# Substitutions in a nanobody modelled against HigA

The target was killer suppression protein HigA from Microcystis, possibly a single domain of it: MDIVFKEKKFENECNSQRSLKKQYGEKMAKKIRQRLDDLKAVIVLEEMRSLPGRCHELLYNRAGQLSLDLVHPLRLIFEPANIPIPQKADGGIDWKKVTAVVIIGIDDTHD

The starting binder was a nanobody (VHH) of 124 residues: QVQLVESGGGSVQAGGSLRLSCAASGSSLSDYYMAWFRQAPGKGREGVAVIYTKTYYADAVKGRFTISQDNAKNTLYLQMNSLKPEDTAMYYCAAATEVYTPNVDEFLSAADYWGQGTQVTVSS

Here is the predicted structure of the unmutated complex.
């Protein structure tokens, strides 16, 4: 998929494995790289369901965002970036039509 | 804060080329997403090109214009080839720290800093 990073600072950190390791440590840097590579490689968001990382929609105050597992308890948070955001008839995200995402950052979702 | 100053505008015959520069001061360009916009007389600003993880272009300029950035010189460039009278506009560089989509036109609402503009006039 097409990927952009919400924050330029985080994009700069992700642009080299050395920068990722320096900022987050080796285990986190490997997980971040794996998740980003998977997001780049798939054609539509639906394909993430069959890959590691428990890709799923967040609820409540984070509705509209998605999560991929990093090193517990941390998650990679992202959103659909298509204009308009593809929706199913019931108003949920239509993963089969999402072709672009914006990477929000790393957070602890307490799930 | 970043300050942006465009240069390299001017008058050129259709089919000609120009290279615009946007010199930055106060901050490094590497801390920003960078874009070029243009505004023709009596029209709104429209996106021309943006540098994200890759470069994105407006359909009207694809294959003719090239955006590039030299972080060592702290300068953004727009190489404009095969110029047409429709390219006549004031050209602006813009910078943002946050974005939400890889769309060139959506950068307009994301942009935090603007240059004063440089005029490009293409005569037939």
């Amino acid at each position: 998929m097409d990927i952009v990073f919400k924050e330029k600072k985080f994009e700069n950190e992700c642009n080299s494995q050395r920068s990722l390791k320096k900022q987050y440590g080796e285990k986190m840097a490997k997980k971040i790289r794996q998740r980003l590579d998977d997001l780049k490689a798939v054609i539509v968001l639906e394909e993430m369901r069959s890959l590691p990382g428990r890709c799923h929609e967040l609820l409540y105050n984070r509705a509209g965002q998605l999560s991929l597992d990093l090193v517990h308890p941390l998650r990679l948070i992202f959103e659909p970036a298509n204009i308009p955001i593809p929706q199913k008839a019931d108003g949920g995200i239509d993963w089969k039509k999402v072709t672009a995402v914006v990477i929000i950052g790393i957070d602890d979702t307490h799930d | 804060q970043v300050q942006l100053v465009e240069s390299g505008g001017g008058s050129v015959q259709a089919g000609g080329s120009l290279r615009l520069s946007c010199a930055a001061s106060g901050s490094s360009l590497s801390d920003y997403y960078m874009a070029w916009f243009r505004q023709a007389p009596g029209k709104g600003r429209e996106g021309v090109a943006v540098i994200y993880t890759k470069t994105y272009y407006a359909d009207a300029v694809k294959g003719r214009f090239t955006i590039s950035q030299d972080n060592a010189k702290n300068t953004l460039y727009l190489q404009m080839n095969s110029l047409k009278p429709e390219d006549t506009a004031m050209y602006y560089c813009a910078a943002a720290t946050e974005v939400y989509t890889p769309n060139v036109d959506e950068f307009l609402s994301a942009a935090d800093y603007w240059g004063q503009g440089t005029q490009v006039t293409v005569s037939s």

The site took in the target's strand from D2 to F5, the loop residues K6 and E7, and K8, E11 and N12 in a helix. It also included E79, P80, A100 and V102 in strands, and a loop carrying A81, N82, I83 and I85. Residues are numbered sequentially along each chain, not by an antibody scheme.

All structures and binding effects described here were computed; none was measured. Each design was made from, and compared with, the best one so far, called the working design.

Design 1. Y33→G, Y52→D and T53→R together made predicted binding much weaker. In the starting binder, Y33 of CDR1 hydrogen-bonded to the target's F5 backbone and lay against K8 and E11. In CDR2, Y52 rested on the target's V4, while T53 touched F5 and hydrogen-bonded to the I3 backbone. The variant could not be placed reliably. Removing one ring and putting two charges beside a partly hydrophobic strand could each have contributed.

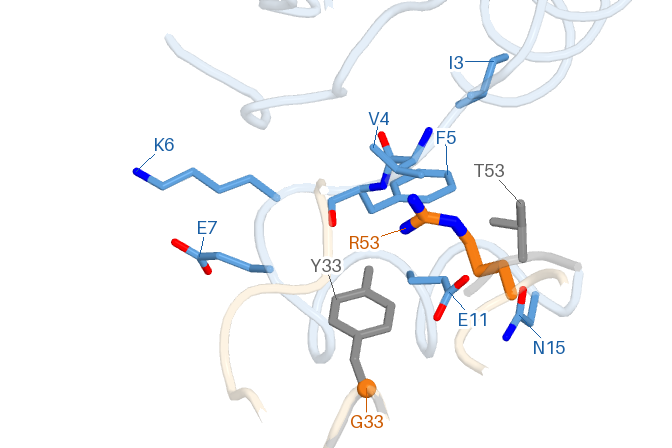
T53→R and Y33→G laid onto the earlier pose near target I3, F5 and E11, with old side chains gray, new ones orange and target residues blue. Only one of the repeated predictions is pictured each time, with dashes for its possible hydrogen bonds; the discussion ignores those that don't recur across predictions.

Design 2. With E98→K and V99→D in CDR3, predicted affinity fell sharply. Binder E98 had touched the target's K6 and the like-charged E7, so lysine might have seemed suitable. Binder V99 had leaned on the target's V4 and formed a backbone hydrogen bond with K6. No dependable pose emerged, but an aspartate against valine, or a lysine near K6, could have been costly.

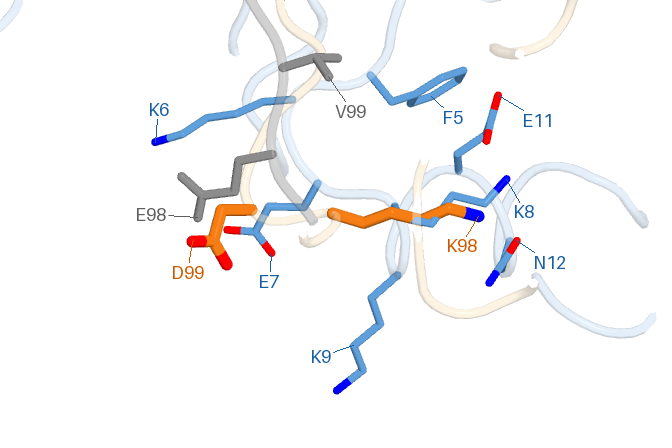
V99→D and E98→K laid onto the earlier pose near target K6, E7 and K8.

Design 3. The pair Y33→P and T101→S came out far behind in the prediction. Binder T101, in CDR3, had hydrogen-bonded to the target's A81 backbone and touched I83. Serine keeps the hydroxyl, whereas proline at 33 gives up both hydroxyl and aromatic ring and constrains the backbone. Proline was thus the likelier culprit, though the model found no trustworthy pose in which to check.

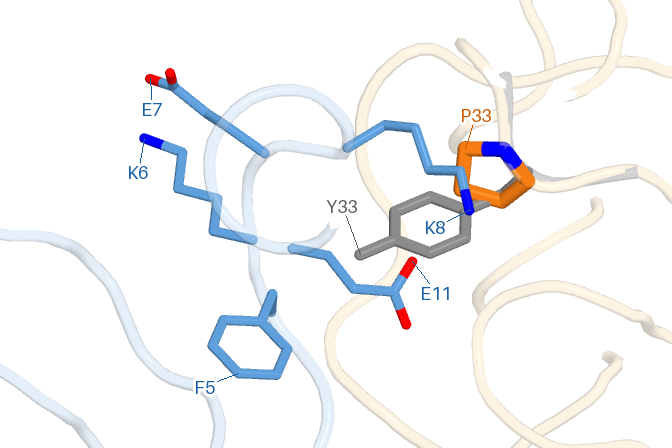
Y33→P laid onto the earlier pose near target F5, K8 and E11.

Design 4. S30→Y, D31→N and T101→N left predicted binding about the same. In CDR1, Y30 kept serine's backbone hydrogen bond to the target's N12 and added side-chain contact, while position 31 stayed at the fringe. Binder N101 lost the hydrogen bond to the target's A81 but touched A81 and I83. Small gains and losses may have cancelled, and the starting binder remained the working design.

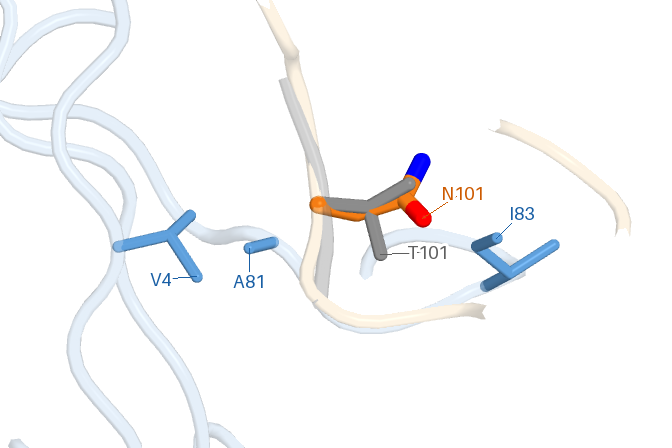
T101→N beside target V4, A81 and I83.

Design 5. Y32→E with P102→I was predicted to diminish binding. Binder position 32 only grazed the target's K8, before and after. In CDR3, I102 reached the target's D2 and A100 as well as V4, which proline had already touched. Elsewhere contacts shifted, and the backbone hydrogen bond between binder T97 and target K8 disappeared. Losing proline's stiffness may have unsettled the loop despite the extra contact.

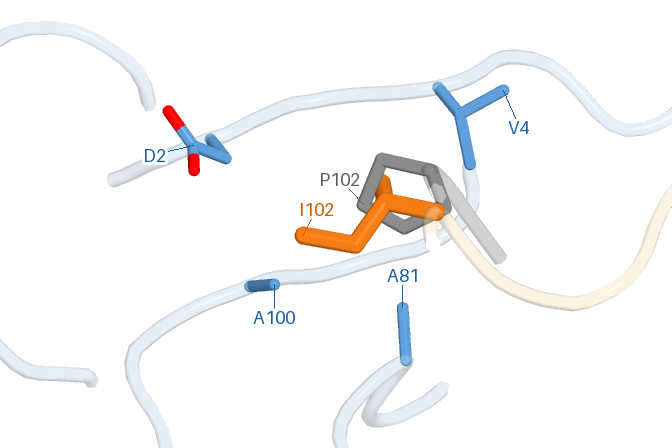
P102→I beside target D2, V4 and A100.

Design 6. Predicted affinity dropped steeply with Y32→W, Y33→R and N103→A. Binder Y32 had been marginal, and N103 in CDR3 had rested on the target's I83. The new complex was too uncertain to interpret. Arginine at 33 could in principle pair with the target's E11, but it would also bring positive charge near K8 and remove the flat ring that had lain against both.

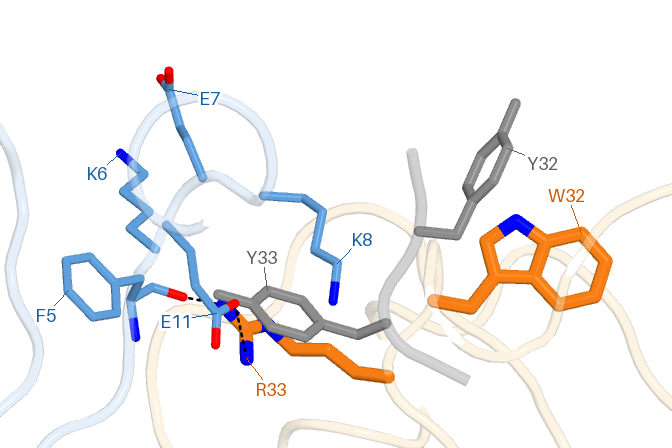
Y33→R and Y32→W laid onto the earlier pose near target F5, K8 and E11.

Design 7. Y100→R and T101→Y, both in CDR3, made predicted binding stronger. Binder Y100 had lain against the target's K6; arginine formed a salt bridge with E79, which plausibly outweighed its closeness to the positive K6. Binder Y101 gave up threonine's hydrogen bond and only brushed the target around I83. Meanwhile binder Y33 gained a hydrogen bond to the target's E11, and Y52 one to the F5 backbone, while T53 lost its bond to I3. Both substitutions were carried into the working design.

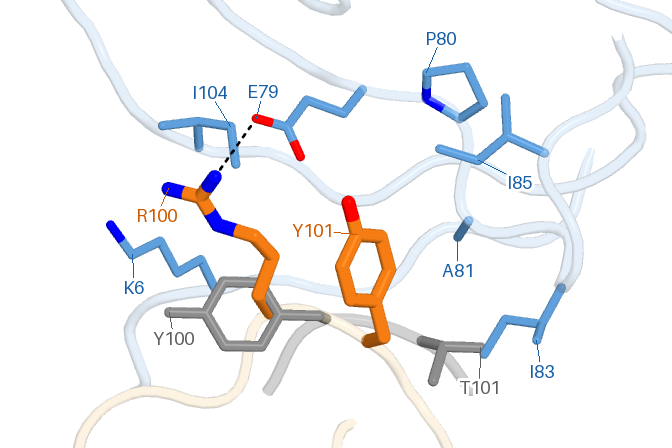
Y100→R and T101→Y near target K6, E79, A81 and I83.

Design 8. The combination of Y52→L, N103→A and E106→R came out ahead in the prediction. Binder L52 kept a hydrophobic contact with the target's V4 but lost tyrosine's contacts with F5. In CDR3, A103 let go of the target's I83, while R106 reached it, perhaps with the nonpolar stem of its side chain, where E106 had no longer made steady contact. Binder Y101 settled onto the target's A81 and I83, and T53 regained its bond to I3, though Y33 lost its bond to E11. Better coverage of I83 may explain the gain. All three substitutions joined the working design.

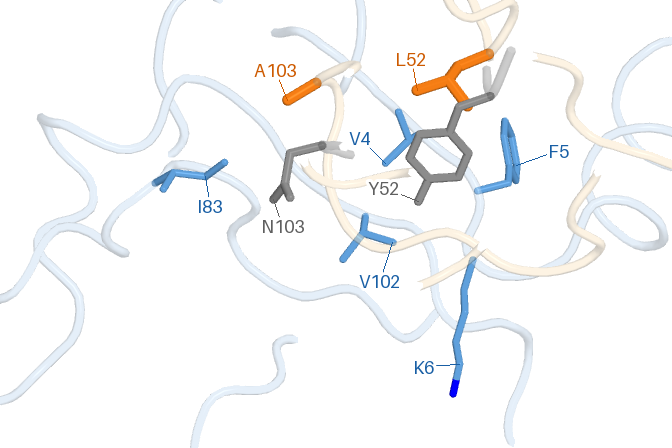
Y52→L and N103→A near target V4, F5 and I83.

Design 9. Predicted binding was weaker after T97→Y and P102→S. Binder Y97, in CDR3, made the same backbone hydrogen bond to the target's K8 as threonine, so its ring added no evident contact. Binder S102 scarcely reached the target's V4, where proline had sat snugly. A smaller, polar, more flexible residue probably suited that spot less well.

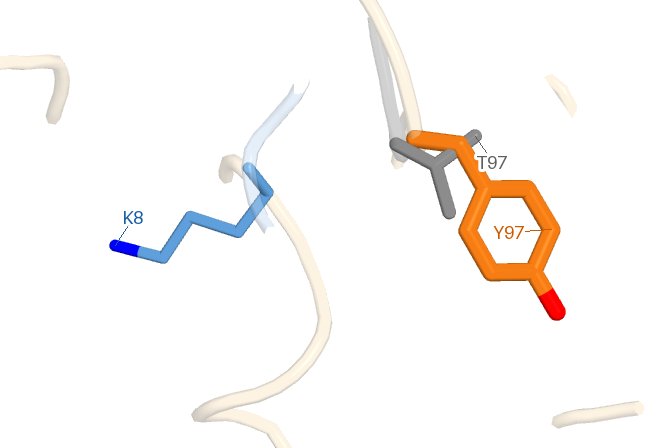
T97→Y beside target K8.

Design 10. Y56→R and E98→Q were predicted to boost binding. In CDR2, Y56 had hardly reached the target's D2; arginine formed a salt bridge with it, taking over from binder K54. Binder Q98 lost glutamate's contact with the target's K6 but replaced a like-charge encounter with E7 by a hydrogen bond. Both changes made sense beside acidic residues, though their shares could not be separated. This became the working design.

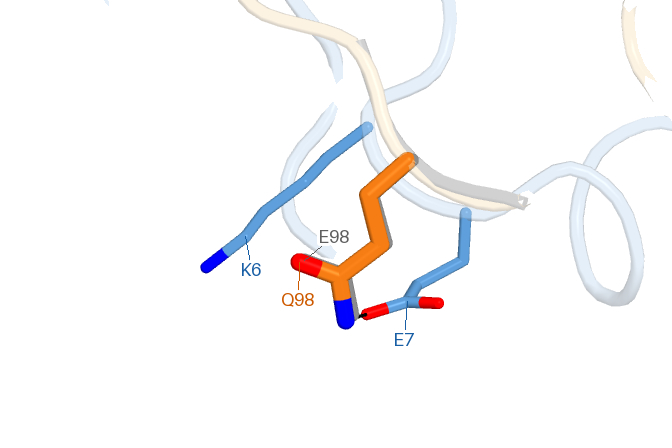
E98→Q beside target K6 and E7.

Design 11. S30→R, Y101→N and P102→Y brought a large fall in predicted affinity. Binder R30 simply kept the backbone bond to the target's N12, and N101 lost tyrosine's hold on A81 and I83. Binder P102 had by now been resting against the target's D2; Y102 instead touched V4, A81 and V102. The salt bridge to D2 passed from binder R56 back to K54. The new ring apparently could not make up for losing its neighbour and the proline.

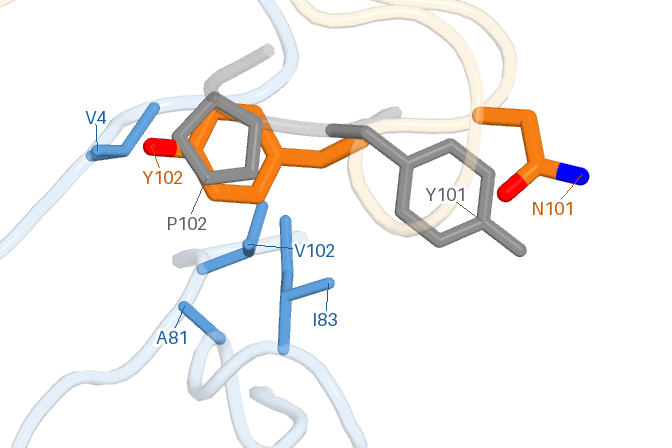
P102→Y and Y101→N near target V4, A81, I83 and V102, with the old binder laid onto the new pose.

Design 12. With V99→W, A103→V and R106→V, the binder came out far behind in the prediction. Binder W99 preserved backbone bonding to the target's K6 and touched V4, but neither new valine made steady contact, so position 106 lost I83. Binder R56 also lost its salt bridge to the target's D2, and Y33 its contact with E11. The bulky tryptophan may have nudged the interface out of place.

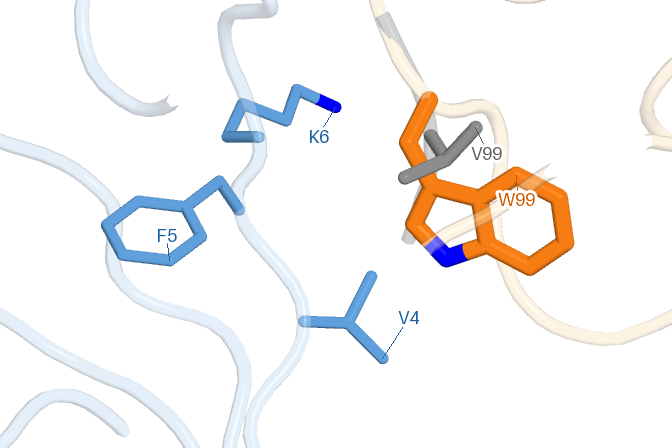
V99→W beside target V4, F5 and K6.

Design 13. S30→L plus T53→E weakened predicted binding. Binder L30 retained the backbone bond to the target's N12. Binder T53 had been hydrogen-bonding to both the target's I3 backbone and E11, whereas E53 kept only a bond to E11 through its own backbone. Threonine's hydroxyl can donate a hydrogen bond and a charged glutamate side chain cannot, which probably mattered here.

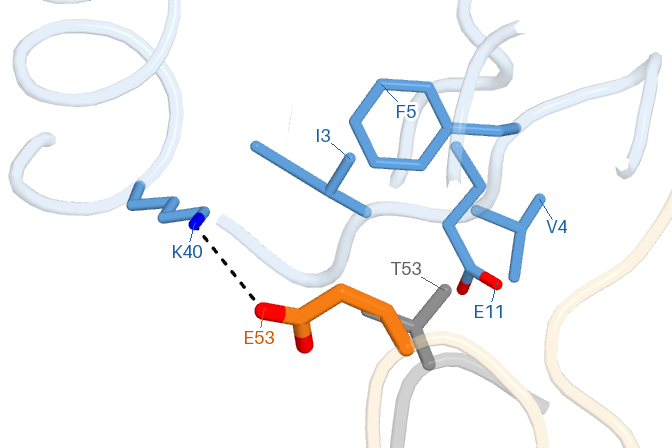
T53→E near target I3, F5, E11 and K40.

Design 14. Y33→K and R106→Q were predicted to diminish binding greatly. In the working design, Y33 bonded to the target's F5 backbone and lay against E7, K8 and E11, while R106 touched I83. The variant had no credible placement. Glycine, proline, arginine and now lysine at 33 had all accompanied that result, suggesting that the tyrosine was an anchor, although it was never changed alone.

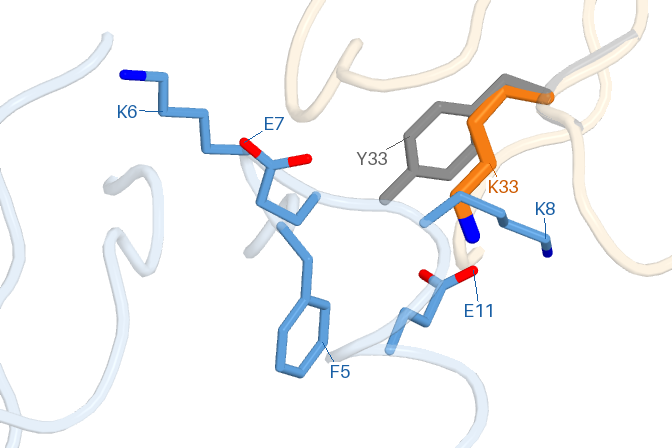
Y33→K laid onto the earlier pose near target F5, E7, K8 and E11.

Design 15. Predicted affinity fell with P102→S and R106→M. Binder S102 turned proline's contact with the target's D2 into a hydrogen bond, and M106 touched I83 as arginine had. Binder T53, however, lost its bond to the target's I3. The local contacts did not explain the decline well, but every replacement of P102 had been part of a setback, consistent with proline shaping CDR3.

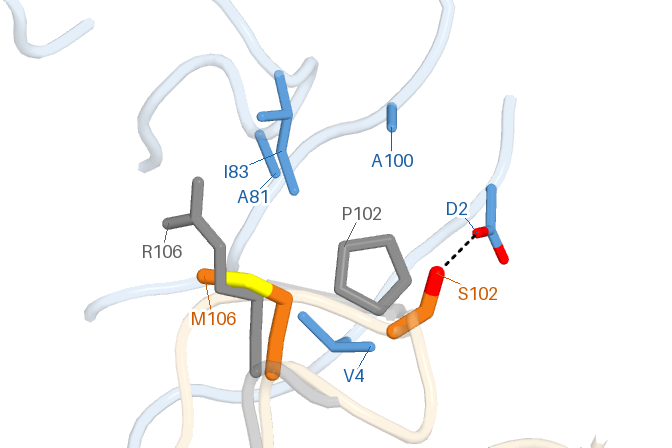
P102→S and R106→M near target D2, V4 and I83.

Design 16. T97→H together with R100→G left predicted binding far weaker. Binder H97 kept the backbone bond to the target's K8. Binder R100 had formed a salt bridge with the target's E79, hydrogen-bonded to the P80 backbone and lain against V102; glycine kept only a faint touch on V102. Binder Y101 also slipped off the target's A81. Removing the arginine was probably the main cost.

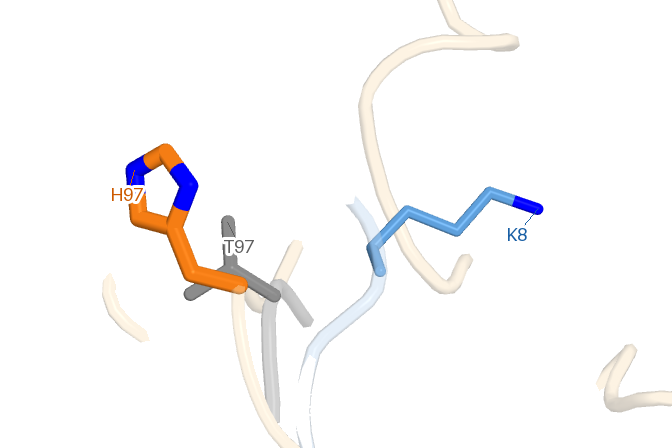
T97→H beside target K8.

Design 17. Y32→D and V99→I lowered predicted affinity substantially. Binder Y32 had only skimmed the target's K8, and V99 had bonded to K6 through its backbone. No reliable pose was found, and the old contacts did not explain so large an effect. Position 99 may have little tolerance for change, or Y32 may support the binder's own loops.

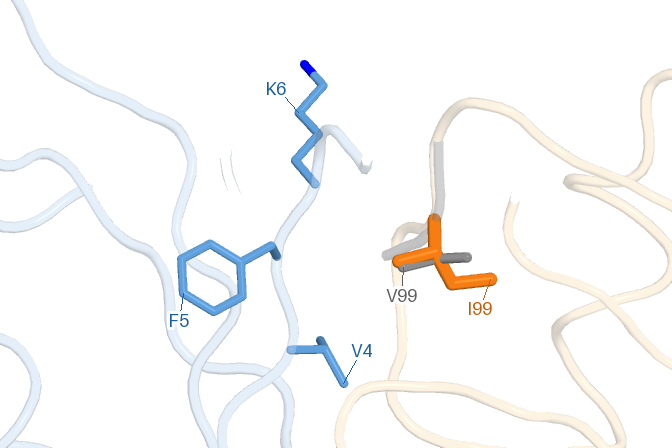
V99→I laid onto the earlier pose near target V4, F5 and K6.

The best overall was design 10, carrying Y52→L, Y56→R, E98→Q, Y100→R, T101→Y, N103→A and E106→R. It came out far ahead of the starting binder in the prediction, with a confidently modelled interface.

Its sequence was: QVQLVESGGGSVQAGGSLRLSCAASGSSLSDYYMAWFRQAPGKGREGVAVILTKTRYADAVKGRFTISQDNAKNTLYLQMNSLKPEDTAMYYCAAATQVRYPAVDRFLSAADYWGQGTQVTVSS

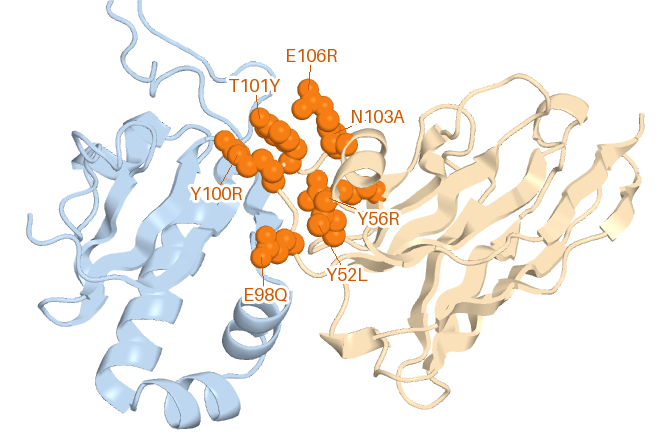
The whole final complex, with the target pale blue, the binder pale orange and side chains that differ from the start as orange spheres.

For this target, the predictions favor a binder that grips the N-terminal strand and the start of the helix. Binder Y33 supplied a ring and a hydrogen bond to the target's F5, and T53 a small hydrogen-bonding side chain between I3 and E11. The backbones of binder S30, T97 and V99 bonded to the target's N12, K8 and K6, and larger side chains there brought no evident benefit.

Around that core, the predictions favor arginine at binder 56 and 100 for the target's D2 and E79, and neutral glutamine at 98 beside E7. They favor nonpolar surface on the target's V4, A81 and I83, supplied by binder L52, Y101 and the long R106, with proline kept at 102. They argue against replacing binder Y33, V99 or P102, stripping the side chain from R100, or placing an acid at 32, 52, 53 or 99. Because substitutions always came in groups, each of these single-position preferences remains an inference.